# Swaps in a minibinder against a Sphingomonadaceae A/B barrel protein

Target, a stress-response A/B barrel domain-containing protein from Sphingomonadaceae (possibly one domain of it): MAVVAALGSSIIAGRAIAAGSGGRKQMVHHVFFWMKTPGRWTDVDKLIAGLETLRAIPEIRELRIGVPADTENRSVVDGSYGVSELMVFDTVEDQRRYQDHPIHKRFVESCGELWDRVVVYDSIDV

Starting design, a 66-residue minibinder: QYQQYQFSKYYGPNYYASLIRQERRAGKSTSEIIELIKQIEKLMKKKGDSDDTQDFLDYLEALKNQ

The site on the target comprised the helical residues Trp41, Thr42, Val44, Asp45 and Ile48, the loop residues Gly39, Val67, Pro68, Asp70 and Tyr81, and Gly82 on a strand. The starting binder met it mainly with helices 1 and 3.

All structures and binding outcomes here were computed, and none was measured. Each candidate was built from the best design so far, called the reference, and compared with it. Swaps always name binder residues.

## Asn14Met + Ala17Phe + Arg21Ala + Tyr59Glu

In helix 1, Asn14 lay against the target's Trp41 and Val67, Ala17 against Trp41, and Arg21 against Ile48 while forming a salt bridge with Asp45. Tyr59, in helix 3, touched the target's Trp41, Thr42 and Asp45 and hydrogen-bonded to that aspartate.

The candidate was a far poorer predicted binder, with no reliable placement on the target. It had given up both polar partners of the target's Asp45 and potentially put a negative charge beside it, though the bulk of Phe17 may also have mattered.

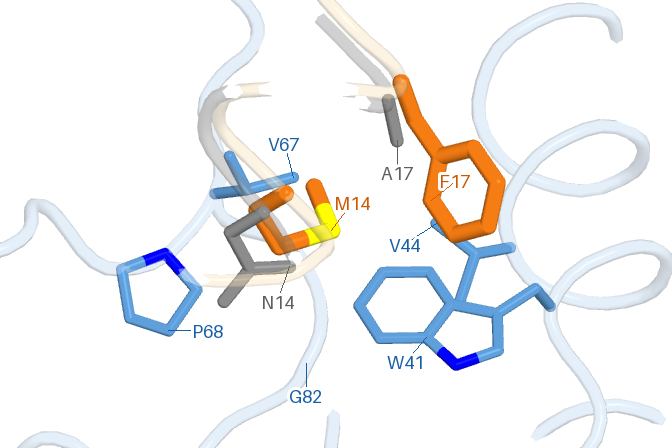
Asn14Met and Ala17Phe laid onto the reference pose near the target's Trp41, Val67 and Pro68, with old side chains gray, new ones orange and target residues blue. Throughout, dashed lines are the polar contacts of just the one model drawn; the text goes by what most predictions agree on, which may be fewer bonds.

## Asn14Phe + Ala17Ser

Both original residues touched the target's Trp41 from helix 1, and Asn14 also reached Val67.

These swaps were predicted to impair binding, and the pose became uncertain. A rigid phenyl ring may have fitted badly at 14, or the serine hydroxyl may have suited the tryptophan less than a methyl group did.

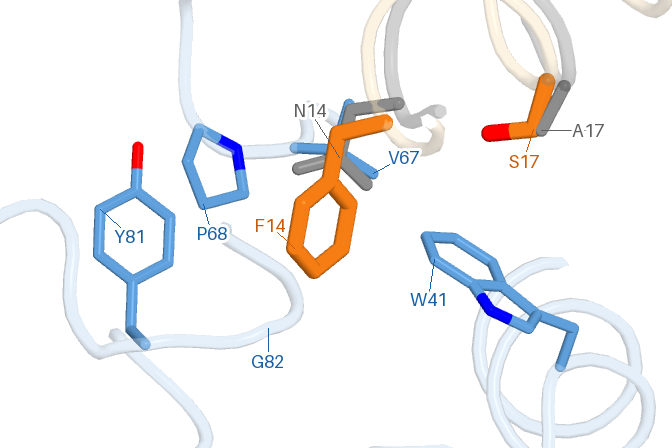
Asn14Phe and Ala17Ser with the target's Trp41, Val67 and Pro68.

## Thr30Lys + Phe56Leu

Thr30, in helix 2, had no persistent target contact. Phe56, in helix 3, rested against the target's Trp41.

The modelled interface improved, and this candidate became the reference. Leu56 kept the tryptophan contact, while Lys30 made none. Elsewhere, the binder's Asn14 left Trp41 and hydrogen-bonded to the backbone of the target's Pro68, the binder's Tyr15 gained a backbone hydrogen bond to Asp70, and its Arg24 formed a salt bridge with Asp45. The smaller leucine may have let the helices settle differently, although its effect was not isolated.

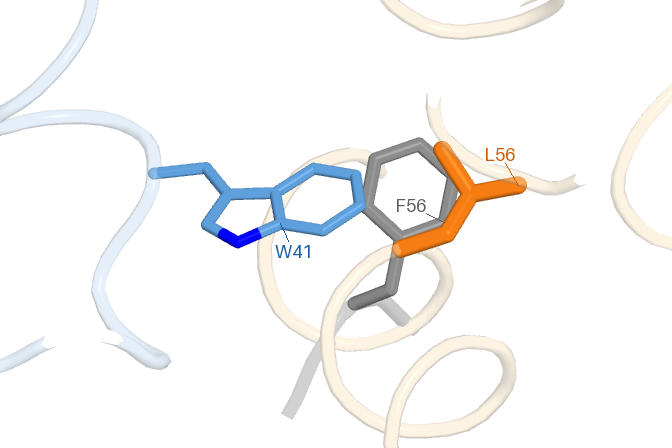
Phe56Leu beside the target's Trp41.

## Asn14Asp + Tyr59Asn

Asn14 now touched the target's Val67 and bonded to the Pro68 backbone. Tyr59 still spanned the target's Trp41, Thr42 and Asp45.

A large predicted loss followed, leaving no dependable pose. Aspartate lacks asparagine's side-chain hydrogen-bond donor and could have been repelled by the target's Asp70, while Asn59 was probably too short to replace the tyrosine ring.

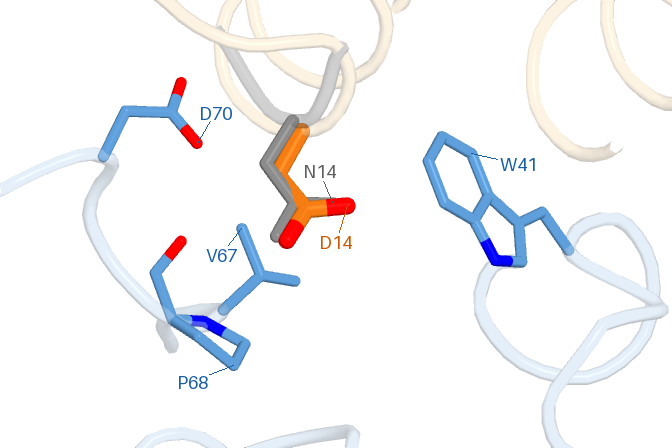
Asn14Asp laid onto the reference pose near the target's Val67, Pro68 and Asp70.

## Asn14Arg + Lys46Glu

Asn14 held the same contacts with the target's Val67 and Pro68. Lys46, in helix 2, did not steadily engage the target.

This pair was predicted to be advantageous and was carried forward. Arg14 lay against the target's Trp41 and Pro68, and the binder's Asp52 also came to touch Trp41. The bonds from binder residues Tyr15 and Arg24 disappeared, and Glu46 made no lasting contact. Arginine's long, flexible chain and flat charged tip plausibly suited the two rings, but an indirect contribution from Glu46 remained possible.

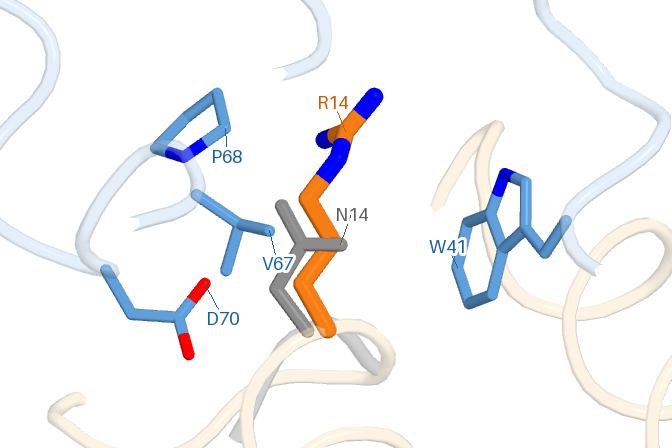
Asn14Arg among the target's Trp41, Val67, Pro68 and Asp70.

## Tyr15Thr + Lys47Met

Tyr15, in helix 1, only grazed the target's Asp70. Lys47 sat in a loop without a steady target partner.

The result was a poorer predicted binder, so neither swap was kept. Thr15 nevertheless hydrogen-bonded to the target's Asp70 through both backbone and side chain, and Met47 made no stable contact. The contacts did not explain the loss.

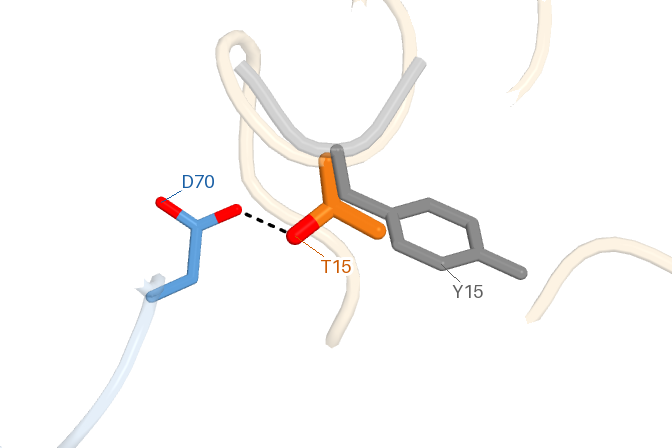
Tyr15Thr beside the target's Asp70.

## Tyr15Thr + Leu43Val + Asp52Glu + Gln54Arg

Tyr15 again started from its faint contact with the target's Asp70, and Asp52 in helix 3 lay against Trp41. Leu43 in helix 2 and Gln54 in helix 3 had no regular target contacts.

Together the swaps were predicted to improve binding, and all four entered the reference. Thr15 hydrogen-bonded to the target's Asp70, Glu52 only brushed Trp41, and Val43 and Arg54 formed no steady contacts. A short hydroxyl side chain is a natural partner for a carboxylate. However, Thr15 had now appeared in both a loss and a gain, so the accompanying swaps evidently mattered.

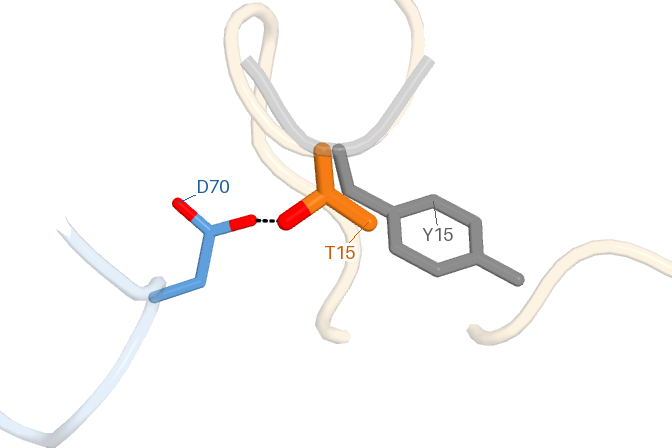
Tyr15Thr and the target's Asp70.

## Tyr11His + Thr15Tyr + Ser18Leu + Tyr59Lys

The loop residue Tyr11 skimmed the target's Asp70, to which Thr15 was bonded, and Ser18 in helix 1 skimmed Val67. Tyr59 retained its contacts with the target's Trp41, Thr42 and Asp45.

The modelled interface deteriorated sharply, and no pose could be trusted. Earlier references had accommodated Tyr15, which made the other swaps likelier causes. Lysine at 59 could in principle pair with the target's Asp45, but it offered no aromatic surface.

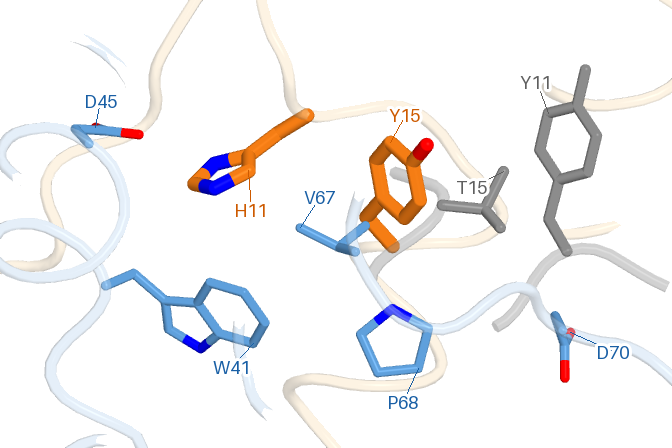
Thr15Tyr and Tyr11His with the target's Trp41, Val67, Pro68 and Asp70.

## Glu46Gln + Leu56Phe

Glu46, in helix 2, had no consistent target contact, whereas Leu56 lay against the target's Trp41.

The pair was predicted to be severely damaging. Phe56 still touched the tryptophan and Gln46 found no partner, but the binder's Asp55 lost the Trp41 contact it had by then acquired. The larger ring may have kept its neighbour from approaching. This agreed with the earlier gain that included Phe56Leu, although both comparisons involved a second swap.

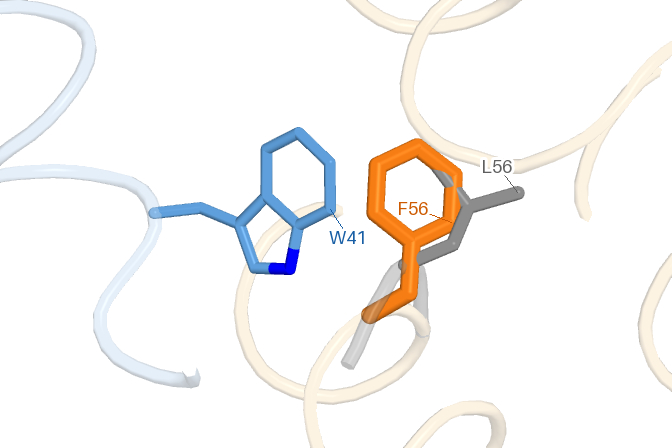
Leu56Phe beside the target's Trp41.

## Asp55Ala + Leu56Val

These neighbours in helix 3 both touched the target's Trp41, and Asp55 also met Gly39.

This candidate was a much poorer predicted binder and could not be placed with confidence. Shortening both side chains probably left the tryptophan less well covered, and branched valine is also less favourable in a helix than leucine.

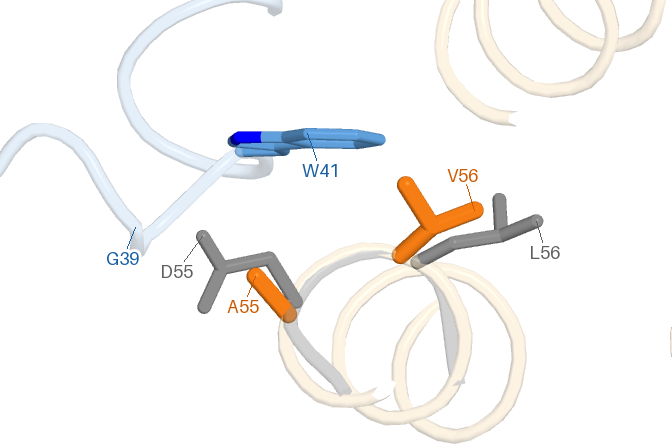
Asp55Ala and Leu56Val laid onto the reference pose near the target's Gly39 and Trp41.

## Tyr59Thr + Gln66Asn

Tyr59 covered the target's Trp41 and Thr42 and bonded to Asp45. Gln66, at the binder's C-terminus, lightly touched the target's Thr42.

The predicted loss was large. The binder adopted a different pose, in which neither new residue kept a steady target contact. Since Gln66 had been so marginal, loss of the tyrosine was the likelier cause: threonine retains a hydroxyl but has neither the reach nor the ring.

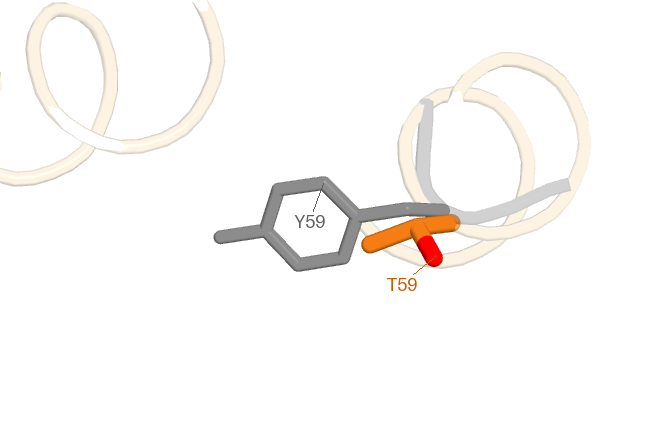
Tyr59Thr with the old binder laid onto the new pose, and no target residue close enough to be drawn.

## Glu52Arg + Asp55Asn

In helix 3, Glu52 lay at the fringe of the target's Trp41, while Asp55 contacted both Gly39 and Trp41.

These swaps were predicted to impair binding greatly, and the model gave no reliable pose. Asparagine nearly preserves aspartate's shape, so the bulk of Arg52 or the shift toward positive charge at this end of the helix may have been responsible.

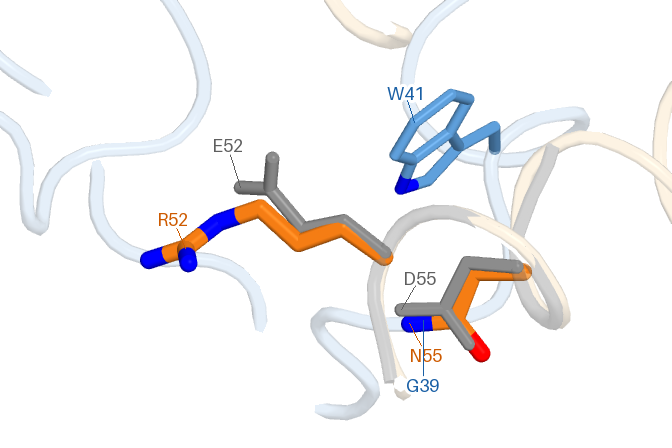
Glu52Arg and Asp55Asn laid onto the reference pose by the target's Gly39 and Trp41.

## Ser18His + Glu52Arg

Both original contacts were light: Ser18 with the target's Val67, and Glu52 with its Trp41.

The modelled interface deteriorated badly, leaving the placement unresolved. Arg52 had now featured in two large losses, as had a bigger residue at 18. Either position may have had less room than its faint contact implied.

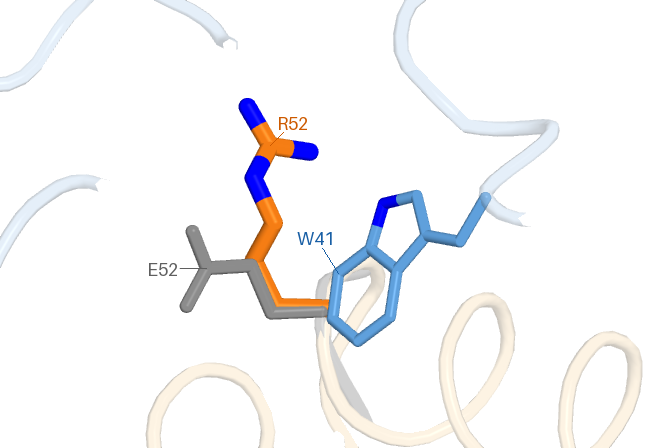
Glu52Arg laid onto the reference pose beside the target's Trp41.

## Pro13Ile + Asp55Ser

Pro13, at the start of helix 1, rested on the target's Trp41. Asp55 met that residue and Gly39 from helix 3.

The outcome was a steep predicted loss without a credible pose. Proline's ring stacks well against tryptophan and restrains the backbone, and isoleucine may have reproduced neither role. Serine may also have been too short at 55.

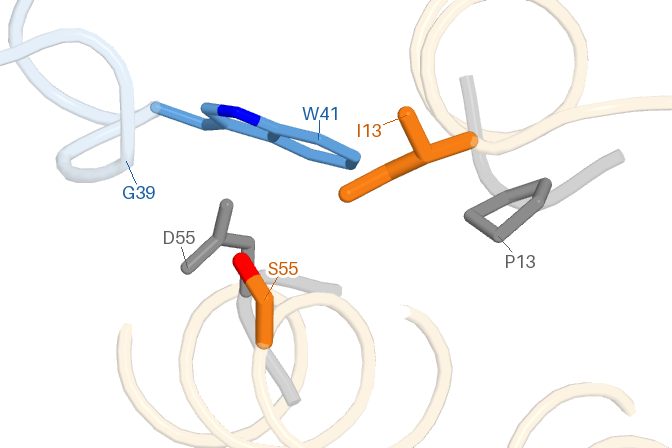
Asp55Ser and Pro13Ile laid onto the reference pose near the target's Gly39 and Trp41.

## Arg21Asn + Glu52Asp + Asp55Glu + Tyr59Arg

Arg21 and Tyr59 both bonded to the target's Asp45, with Arg21 also touching Ile48 and Tyr59 touching Trp41 and Thr42. Glu52 grazed the target's Trp41, and Asp55 lay against it and Gly39.

The combination was predicted to be highly damaging, and its pose was uncertain. The two acidic swaps were conservative, so suspicion fell mainly on the lost salt bridge and tyrosine ring, for which an arginine at 59 apparently did not compensate.

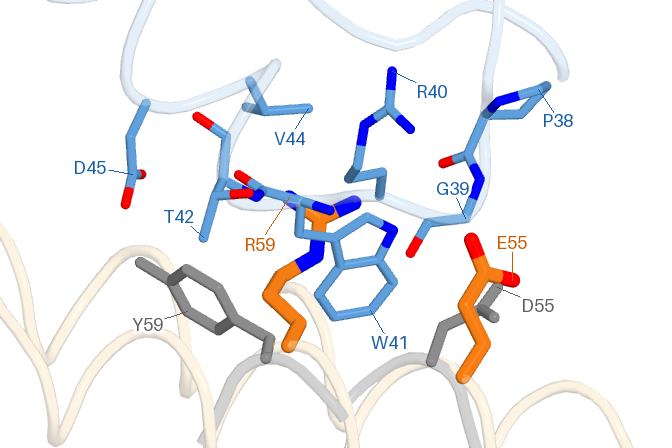
Tyr59Arg and Asp55Glu laid onto the reference pose near the target's Gly39, Trp41, Thr42 and Asp45.

## Asp55Gln + Leu63Ile

Asp55 touched the target's Gly39 and Trp41. Leu63, further along helix 3, only just reached the target's Asp45.

The swaps were predicted to be tolerated, with essentially no change, and the reference stayed. Gln55 kept both contacts and added a hydrogen bond to the target's Trp41, while Ile63 remained marginal. A negative charge at 55 therefore seemed dispensable, and the extra bond brought no evident net benefit.

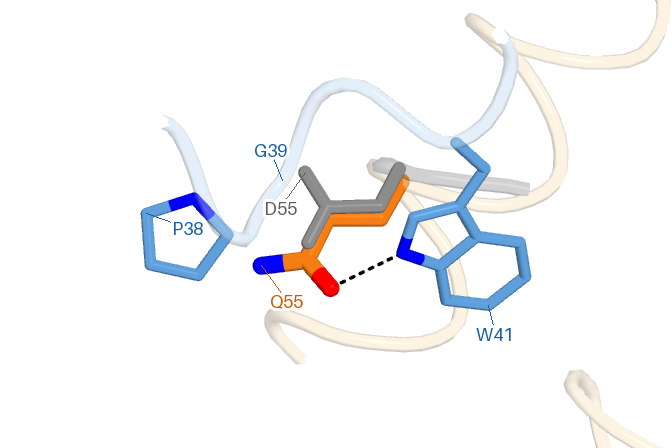
Asp55Gln with the target's Pro38, Gly39 and Trp41.

## Arg21Tyr + Asp55Ser

Arg21 paired with the target's Asp45 and lay along Ile48, and Asp55 met the target's Gly39 and Trp41.

This was a far poorer predicted binder, with no settled pose. Tyrosine could offer nonpolar surface to the isoleucine but could not form the salt bridge. Ser55 had also appeared in an earlier large loss, so the blame could not be divided.

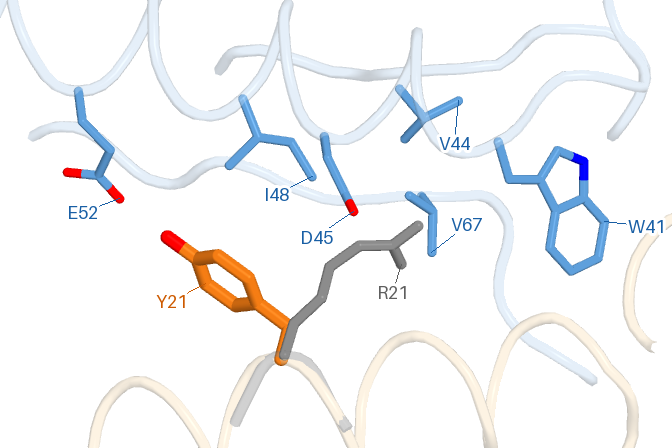
Arg21Tyr laid onto the reference pose near the target's Trp41, Val44, Asp45 and Ile48.

## The resulting design

The best design carried Asn14Arg + Tyr15Thr + Thr30Lys + Leu43Val + Lys46Glu + Asp52Glu + Gln54Arg + Phe56Leu. It was a far better predicted binder than the start, and its interface was modelled with confidence.

Final sequence: QYQQYQFSKYYGPRTYASLIRQERRAGKSKSEIIELIKQIEKVMKEKGDSDETRDLLDYLEALKNQ

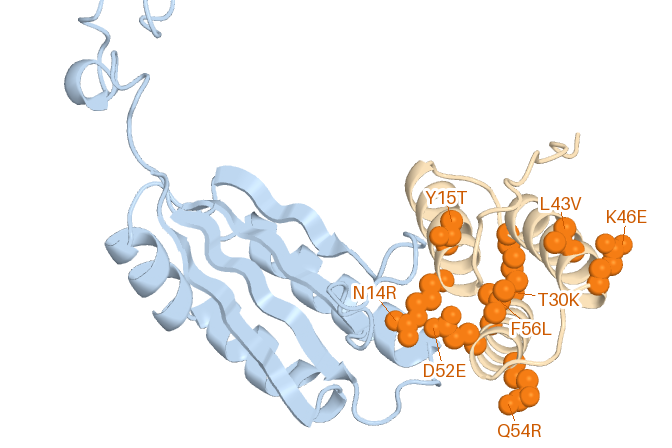
The final complex, with the target pale blue, the binder pale orange and side chains that differ from the start as orange spheres.

## What the predictions favour at this site

The predictions favoured enclosing the target's Trp41 with binder residues Pro13, Arg14, Ala17, Asp55, Leu56 and Tyr59. That meant a compact ring at 13, a long flexible side chain at 14 that also reached the target's Pro68, and a small nonpolar one at 17. Leucine fared better at 56 than phenylalanine or valine, and aspartate or glutamine served at 55, beside the target's Gly39.

The target's Asp45 was best met by the binder's Arg21, which also covered Ile48, and Tyr59, which also covered Thr42. Every candidate that replaced either showed a large predicted loss. The target's Asp70 took hydrogen bonds from the binder's Gly12 backbone and Thr15, though the threonine's benefit depended on context.

Beyond keeping Arg21 and Tyr59, the predictions argued for avoiding aspartate or phenylalanine at binder position 14, bulk at 17 and 18, arginine at 52, and very short side chains at 55. Every candidate combined several swaps, so these preferences remain inferences, and an added hydrogen bond did not by itself signal better predicted binding.